Scientist: The target is Sm protein F from Vairimorpha: MNTVQTENPKQFLNRLINKKIRIFLKWGQYYEGVLIEFDKYFNFVLSECKEYDNEFINEMGSIFIRCNNVKTVQEILDL

The starting antibody Fv, with each chain numbered sequentially, is: VH: EVQLQQSGAELVKAGASVKLSCPASGLTDNALPWHWVKQRPEQGLEWIGRILPVLDIAKFDPKFQGKATITADTSSNTAYLQLSSLTSEDTAVYYCARDYGTYIAYWGQGTTLTVSS VL: DIQMTQSSSSFSVSLGDRVTITCKATEDTHNFLAWYQQKPGSAPRLLISGGSKLATGVPSRFSGSGSGKDYTLSITSLQTEDVATYYCQQSYKLPVTFGGGTKLEIK

This is the structural model for those sequences.
Amino acid sequence: MNTVQTENPKQFLNRLINKKIRIFLKWGQYYEGVLIEFDKYFNFVLSECKEYDNEFINEMGSIFIRCNNVKTVQEILDL
Amino acid sequence: EVQLQQSGAELVKAGASVKLSCPASGLTDNALPWHWVKQRPEQGLEWIGRILPVLDIAKFDPKFQGKATITADTSSNTAYLQLSSLTSEDTAVYYCARDYGTYIAYWGQGTTLTVSS
Amino acid sequence: DIQMTQSSSSFSVSLGDRVTITCKATEDTHNFLAWYQQKPGSAPRLLISGGSKLATGVPSRFSGSGSGKDYTLSITSLQTEDVATYYCQQSYKLPVTFGGGTKLEIK
Repeated sequence: MNTVQTENPKQFLNRLINKKIRIFLKWGQYYEGVLIEFDKYFNFVLSECKEYDNEFINEMGSIFIRCNNVKTVQEILDL
Repeated sequence: EVQLQQSGAELVKAGASVKLSCPASGLTDNALPWHWVKQRPEQGLEWIGRILPVLDIAKFDPKFQGKATITADTSSNTAYLQLSSLTSEDTAVYYCARDYGTYIAYWGQGTTLTVSS
Repeated sequence: DIQMTQSSSSFSVSLGDRVTITCKATEDTHNFLAWYQQKPGSAPRLLISGGSKLATGVPSRFSGSGSGKDYTLSITSLQTEDVATYYCQQSYKLPVTFGGGTKLEIK
């Protein structure tokens, strides 16, 4: 039996609502925060954010991230 | 300091519509949701829905689908709740509220709506 | 929908008491759980976020504990100003839901 479990980007992001994620920007900086919502263009709102550029930079409250700036999105598994 | 100054009490005839407003004062941030919460006399709190103004995404408790519309104006830092086809069941205090982090932290003083027959 | 149940609608309490209010969810809320205090004629006030984090300006006699589906709010050494109705609230899944409330009354 071939079992292929694939997620399109929308399904992937929907299951990440209210989970900690990491968003890498195209220039290498990244944010870690709780995914609050995304729109059909894949713009994002995160909350309880931390900013990184090689190392921790700053704690930020909420941020809006434009789709144009996003390279990759990852789930953070805090175990 | 964030302050939510809701519009004043309303007395409205059954069958009509009403639009409540919630201007906020304070610096920044339109990324996090505004919420609207209903409380009938001597009853508990009922979440109506929320809007994320920057994304312009509103989501509602199914009980309020078709009854409630939530909008926001980022230029005036104001959220709105519109209720249609009013009945006596809509008589309540309506709170607007805002998130901080991942939870509702800031509440307006409430707007009393009375629906008359 | 995640339903929130507070097992008692009211408690008769005395000043100085230790009071524990429980809240049970039908699904794991992943600590997206808050507690609110509401006095008559006033808006709710945030007491606890994340299941256990005390909000700014809230007296240390308030504490929250629990995880998963089961959460508690504790008040040690009850004061007169603590007479109010207390609500738990989950925001892990939409719709956001509140417990039915627990009213503290002076005996």

All structures and binding effects here come from computation, not measurement.

What happens with heavy D29->S, heavy L32->D and light H30->S?

Colleague: That variant ranks worse. In the starting template, heavy D29 hydrogen-bonds to target S62 and heavy L32 rests against it, while light H30 has no lasting contact. Losing that hold on S62 may matter, but the variant's placement is too uncertain to tell.

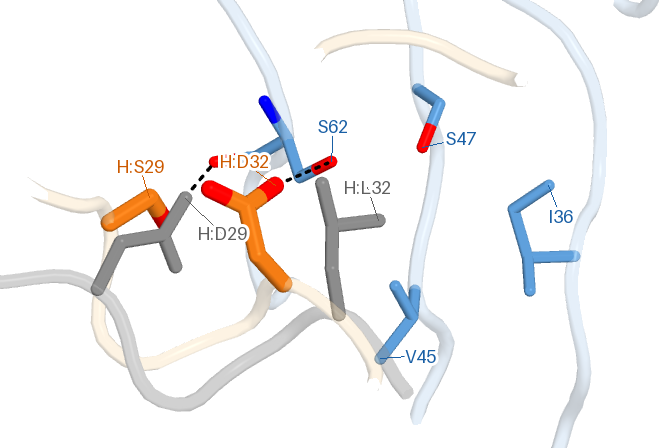
Heavy L32->D and D29->S near target I36, V45, S47 and S62, with old side chains gray, new ones orange and target residues blue. In every panel, a dashed line is a polar contact in that particular model; the text goes by what most predictions agree on, which may be fewer bonds.

Scientist: And heavy D29->S with heavy G101->D?

Colleague: The pair is predicted to be very damaging, with no dependable binding geometry. Besides the S62 bond, it alters heavy G101, whose backbone hydrogen-bonds to target S47. An aspartate there might be repelled by neighboring target E48.

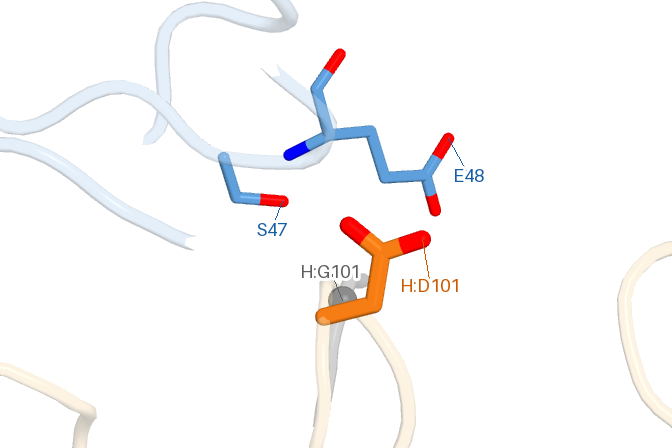
Heavy G101->D, overlaid on the template's pose, beside target S47 and E48.

Scientist: What about heavy L32->T and R50->L?

Colleague: This ranks far worse. Threonine shortens the side chain lying against target S62, and leucine removes a positive charge at the edge of target I36 and E37. The model cannot place the variant reliably, so new contacts are unknown.

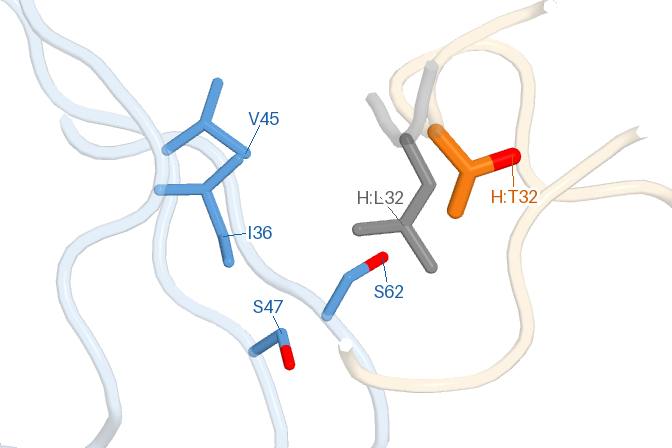
Heavy L32->T, overlaid on the template's pose, with target I36, V45, S47 and S62.

Scientist: Take heavy D29->E, L52->N and K59->I, plus light Y92->N.

Colleague: The set is computed to be strongly unfavorable, and its docking is unresolved. In the template, heavy L52 lies against target E37 and V45, heavy K59 forms a salt bridge with E37, and light Y92 hydrogen-bonds to target N18 and K19. Isoleucine cannot keep that bridge, though no single change can be blamed.

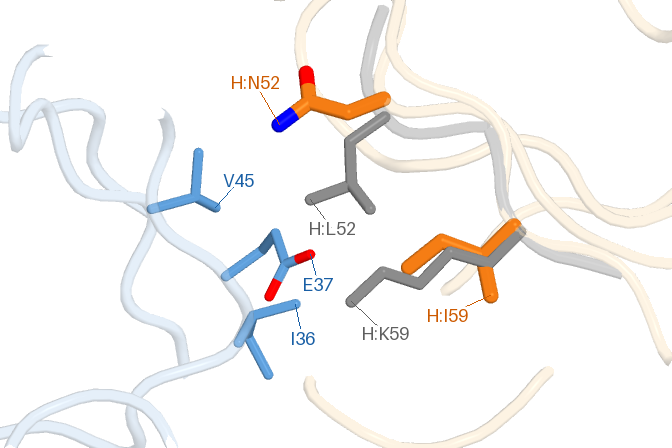
Heavy L52->N and K59->I, overlaid on the template's pose, near target I36, E37 and V45.

Scientist: How do heavy R50->S, heavy L52->Q and light Y92->F fare?

Colleague: They are predicted to bind far worse, again without a trustworthy pose. Phenylalanine lacks tyrosine's hydrogen-bonding hydroxyl, and serine drops the charge near target E37. Both polar replacements of heavy L52 appear in poor variants, hinting that target V45 prefers a hydrocarbon neighbor.

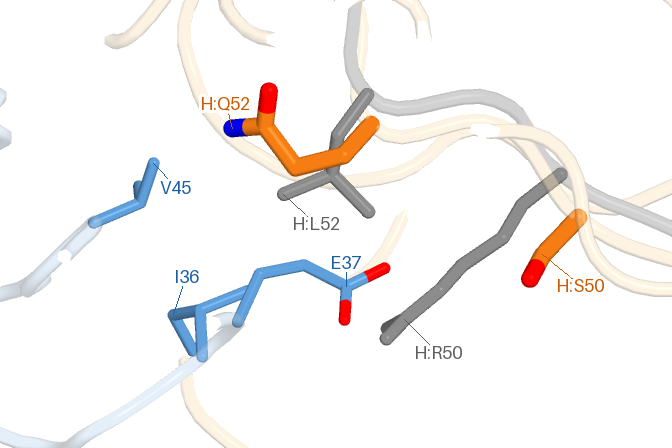
Heavy L52->Q and R50->S near target I36, E37 and V45.

Scientist: Suppose we combine heavy I57->Y and light F32->H.

Colleague: That ranks much worse. Heavy I57 sits against target E37 and D39, and light F32 covers target N18 and V34. Tyrosine may be too bulky or histidine too polar, but with the orientation unsettled, both are guesses.

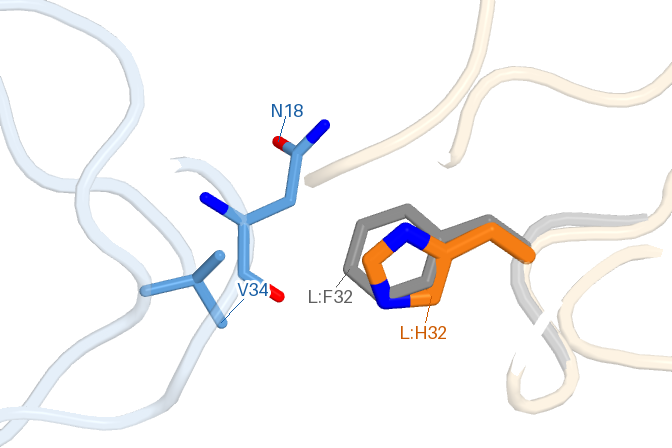
Light F32->H, overlaid on the template's pose, with target N18 and V34.

Scientist: What do heavy A31->V and P33->L do?

Colleague: They are predicted to be advantageous, and this becomes the template. Heavy L33 packs against target I36, which proline only grazed, while heavy position 31 moves from target V45 to S62. Heavy R50 gains hydrogen bonds to target N18 and the I36 backbone. Some contacts go, including heavy L32 with S62 and heavy G101 with S47. Covering hydrophobic I36 and reseating the arginine may outweigh those losses.

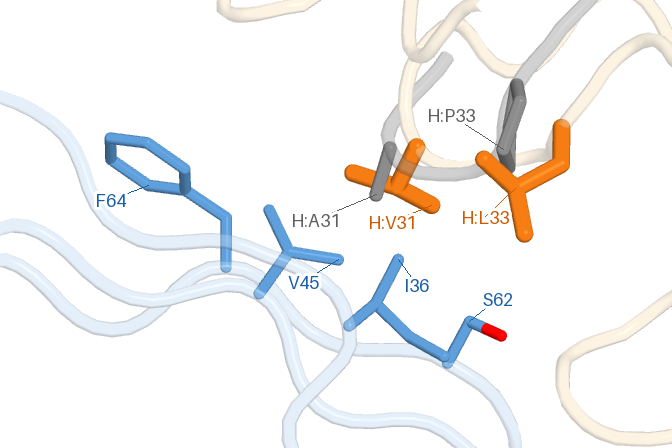
Heavy A31->V and P33->L among target I36, V45, S62 and F64.

Scientist: Next, heavy V54->I with light Y92->S?

Colleague: The variant ranks better and is carried forward. Isoleucine keeps valine's contact with target F64, and its extra carbon may cover the ring more fully. Light position 92 trades packing against target K19 for a backbone hydrogen bond to it. Either change could be responsible.

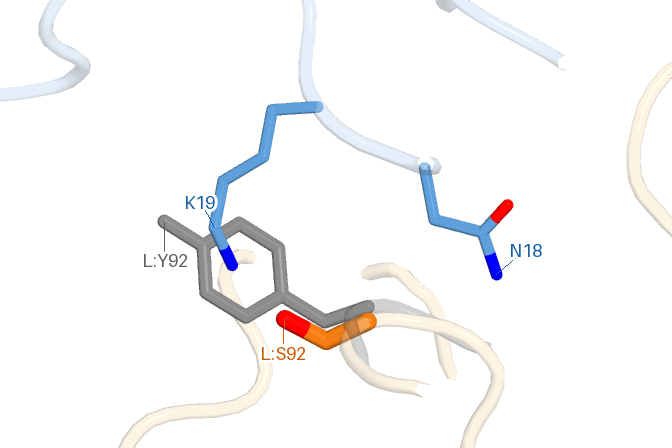
Light Y92->S beside target N18 and K19.

Scientist: What about heavy L33->P, R50->M and Y103->F, with light L94->V?

Colleague: Together they are computed to be highly unfavorable. Proline still meets target I36, but methionine forfeits heavy R50's hydrogen bonds and its salt bridge to target E37. The shorter light V94 no longer reaches target I17 and N18, and heavy position 103 loses a faint touch on target E48. Regained contacts with target S62 and V45 apparently don't compensate.

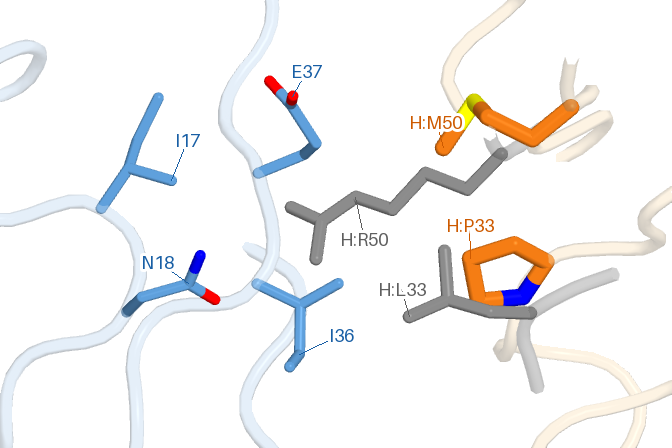
Heavy R50->M and L33->P near target I17, N18, I36 and E37.

Scientist: And heavy G101->Q with light S91->D?

Colleague: Predicted binding is far worse, and no convincing pose emerges. Heavy G101 only skims target S47 and E48, while light S91 bonds to target N18 through its backbone. Aspartate has that same backbone, so its charge or size might be the trouble, unless the long glutamine is.

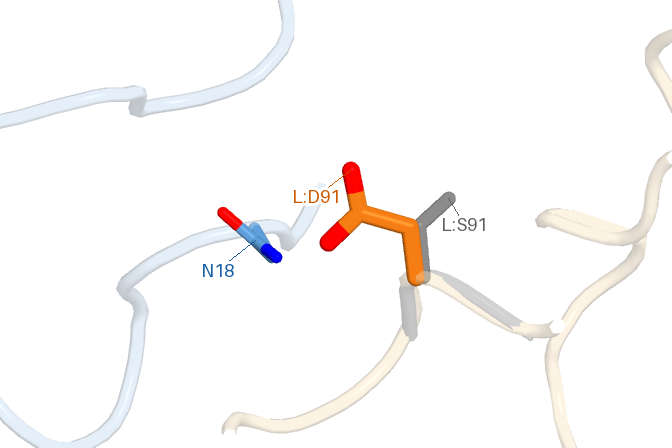
Light S91->D, overlaid on the template's pose, next to target N18.

Scientist: Consider heavy L55->M, heavy Y100->E and light T29->V.

Colleague: This combination is computed to be favorable and takes over as the template. Heavy L55 already lies across target E37, F38, D39, V45 and F64. Methionine, longer and more flexible, keeps those and reaches target N43 and F44 too. Heavy T102 swaps a backbone bond to target E48 for packing. The other changed positions have no stable target contact before or after, so methionine is the likeliest contributor, though it isn't tested alone.

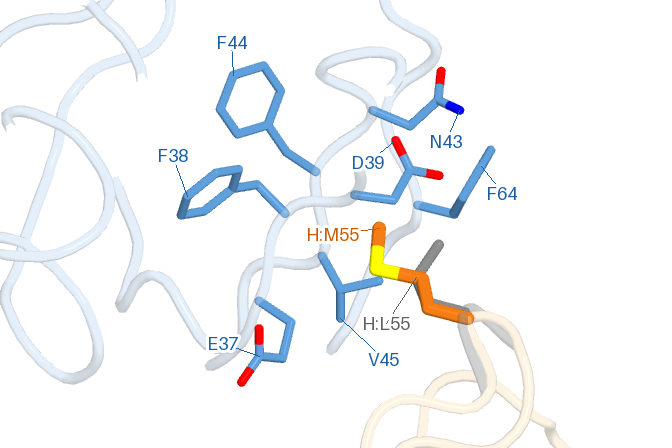
Heavy L55->M against target E37, F38, D39, N43, F44, V45 and F64.

Scientist: How about heavy L33->P, M55->L and G101->D, plus light H30->R?

Colleague: It ranks far below the template. Heavy D101 puts a negative charge beside target E48. Light R30 puts a positive one near target K19, losing the histidine's hydrogen bond to target D78. Leucine withdraws from target N43 and F44, and although proline still touches target I36, heavy R50 loses its bond to target N18. Charge repulsion plausibly adds to these losses.

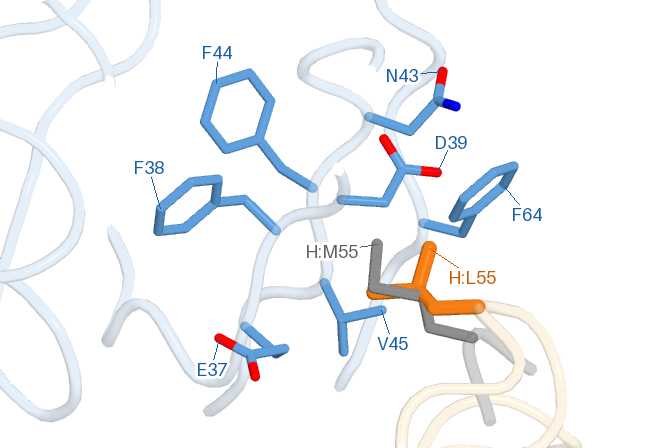
Heavy M55->L with target E37, F38, D39, N43, F44, V45 and F64.

Scientist: What if heavy M55->L comes with just light S92->Y?

Colleague: That is predicted to bind worse. Tyrosine packs on target K19, which serine by now only brushes, but leucine again falls short of target N43 and F44. This supports methionine's reach being useful, without separating the two changes.

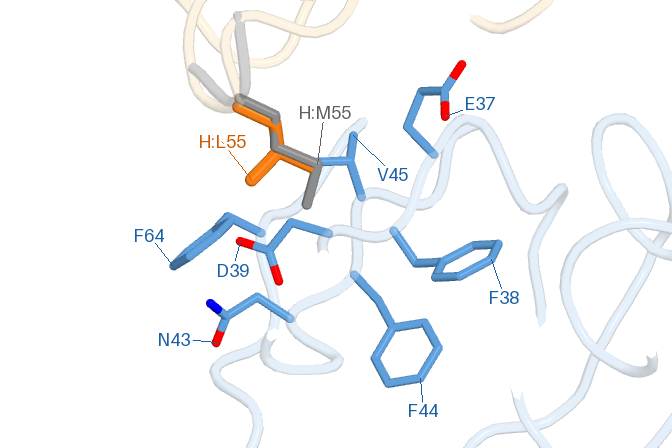
Heavy M55->L facing target E37, F38, D39, N43, F44, V45 and F64.

Scientist: Now heavy R50->H and K59->R, with light H30->F and F32->Y?

Colleague: These are predicted to be tolerated, ranking about level, so the template stays. Histidine gives up all of heavy R50's bonds, and light F30 loses the one to target D78. However, heavy R59 keeps a salt bridge to target E37 and adds packing on target I17, while light Y32 still covers target V34. So heavy R50 seems replaceable in this setting, perhaps because R59 compensates.

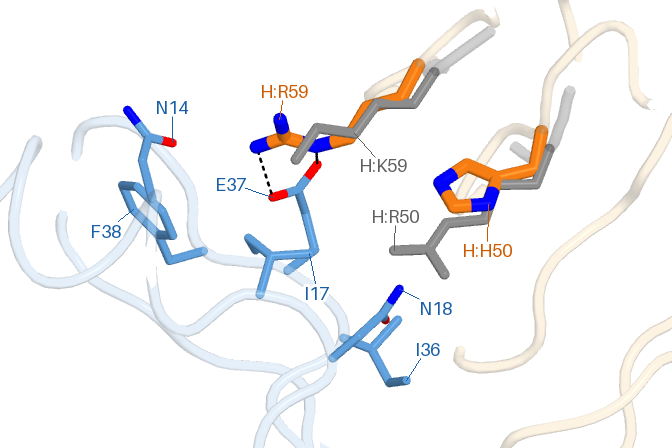
Heavy K59->R and R50->H near target N14, I17, N18, I36, E37 and F38.

Scientist: What comes of heavy G101->N with light S92->Y, K93->G and V96->L?

Colleague: The variant ranks better and becomes the template. Heavy N101 packs against target E48 without aspartate's like charge. Light Y92 both packs on target K19 and bonds to it through the backbone. Light G93 removes a positive charge near that lysine and may loosen the loop, while light L96 just reaches target N18. Tyrosine's value may depend on its neighbors, since an earlier variant improves while removing it.

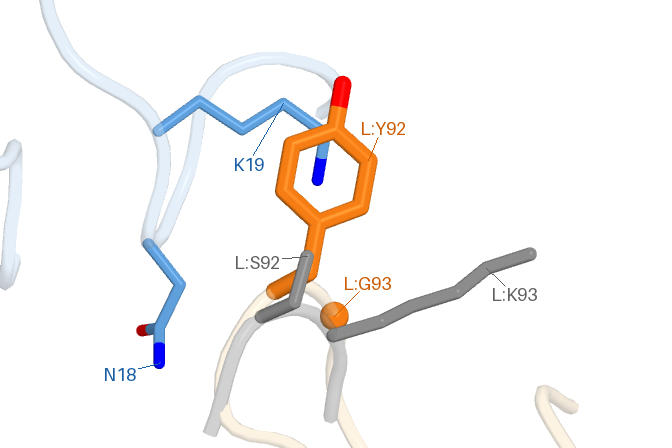
Light S92->Y and K93->G beside target N18 and K19.

Scientist: And heavy M55->W and N101->R, with light Y92->E and G93->W?

Colleague: They are predicted to be severely damaging. Heavy W55 touches the same target residues as methionine, light E92 forms a salt bridge with target K19, and light W93 packs on it. Yet heavy R101 only grazes target E48 and E59, heavy I57 loses target D39, and light L94 loses target I17. Bulky side chains may shift the loops, but the contacts don't fully explain so large a drop.

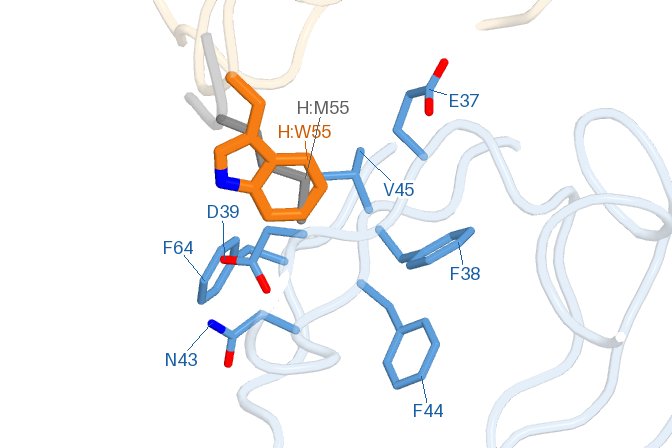
Heavy M55->W against target E37, F38, D39, N43, F44, V45 and F64.

Scientist: Which design comes out best overall?

Colleague: The one carrying heavy A31->V, P33->L, V54->I, L55->M, Y100->E and G101->N, with light T29->V, K93->G and V96->L. Light position 92 is back to tyrosine. It ranks far better than the start, with a confidently predicted interface.

Its sequence is: VH: EVQLQQSGAELVKAGASVKLSCPASGLTDNVLLWHWVKQRPEQGLEWIGRILPIMDIAKFDPKFQGKATITADTSSNTAYLQLSSLTSEDTAVYYCARDENTYIAYWGQGTTLTVSS VL: DIQMTQSSSSFSVSLGDRVTITCKATEDVHNFLAWYQQKPGSAPRLLISGGSKLATGVPSRFSGSGSGKDYTLSITSLQTEDVATYYCQQSYGLPLTFGGGTKLEIK

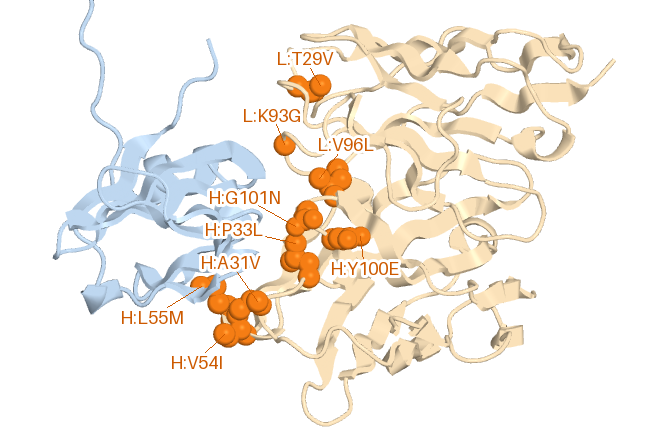
The final complex, with the target pale blue, the binder pale orange and side chains that differ from the start as orange spheres.

Scientist: So what does this target want from a binder?

Colleague: The predictions favor nonpolar, aliphatic side chains over its strands: heavy L33 on target I36, heavy L52 on V45, heavy I54 on F64, heavy I57 along E37 and D39, and flexible heavy M55 reaching N43 and F44. Target E37 suits a positive partner, supplied by heavy R50 and K59. Target E48 suits modest, neutral polar residues, here heavy N101 and T102.

On the light chain, they favor an aromatic at 32 over target V34, leucine at 94 against target I17 and N18, and backbone hydrogen bonds from 91 and 92 to target N18 and K19.

They disfavor like charges beside target E48 or K19, polar residues at heavy 52, a return to proline at heavy 33, and several bulky additions at once. Because every variant combines changes, these preferences remain inferences.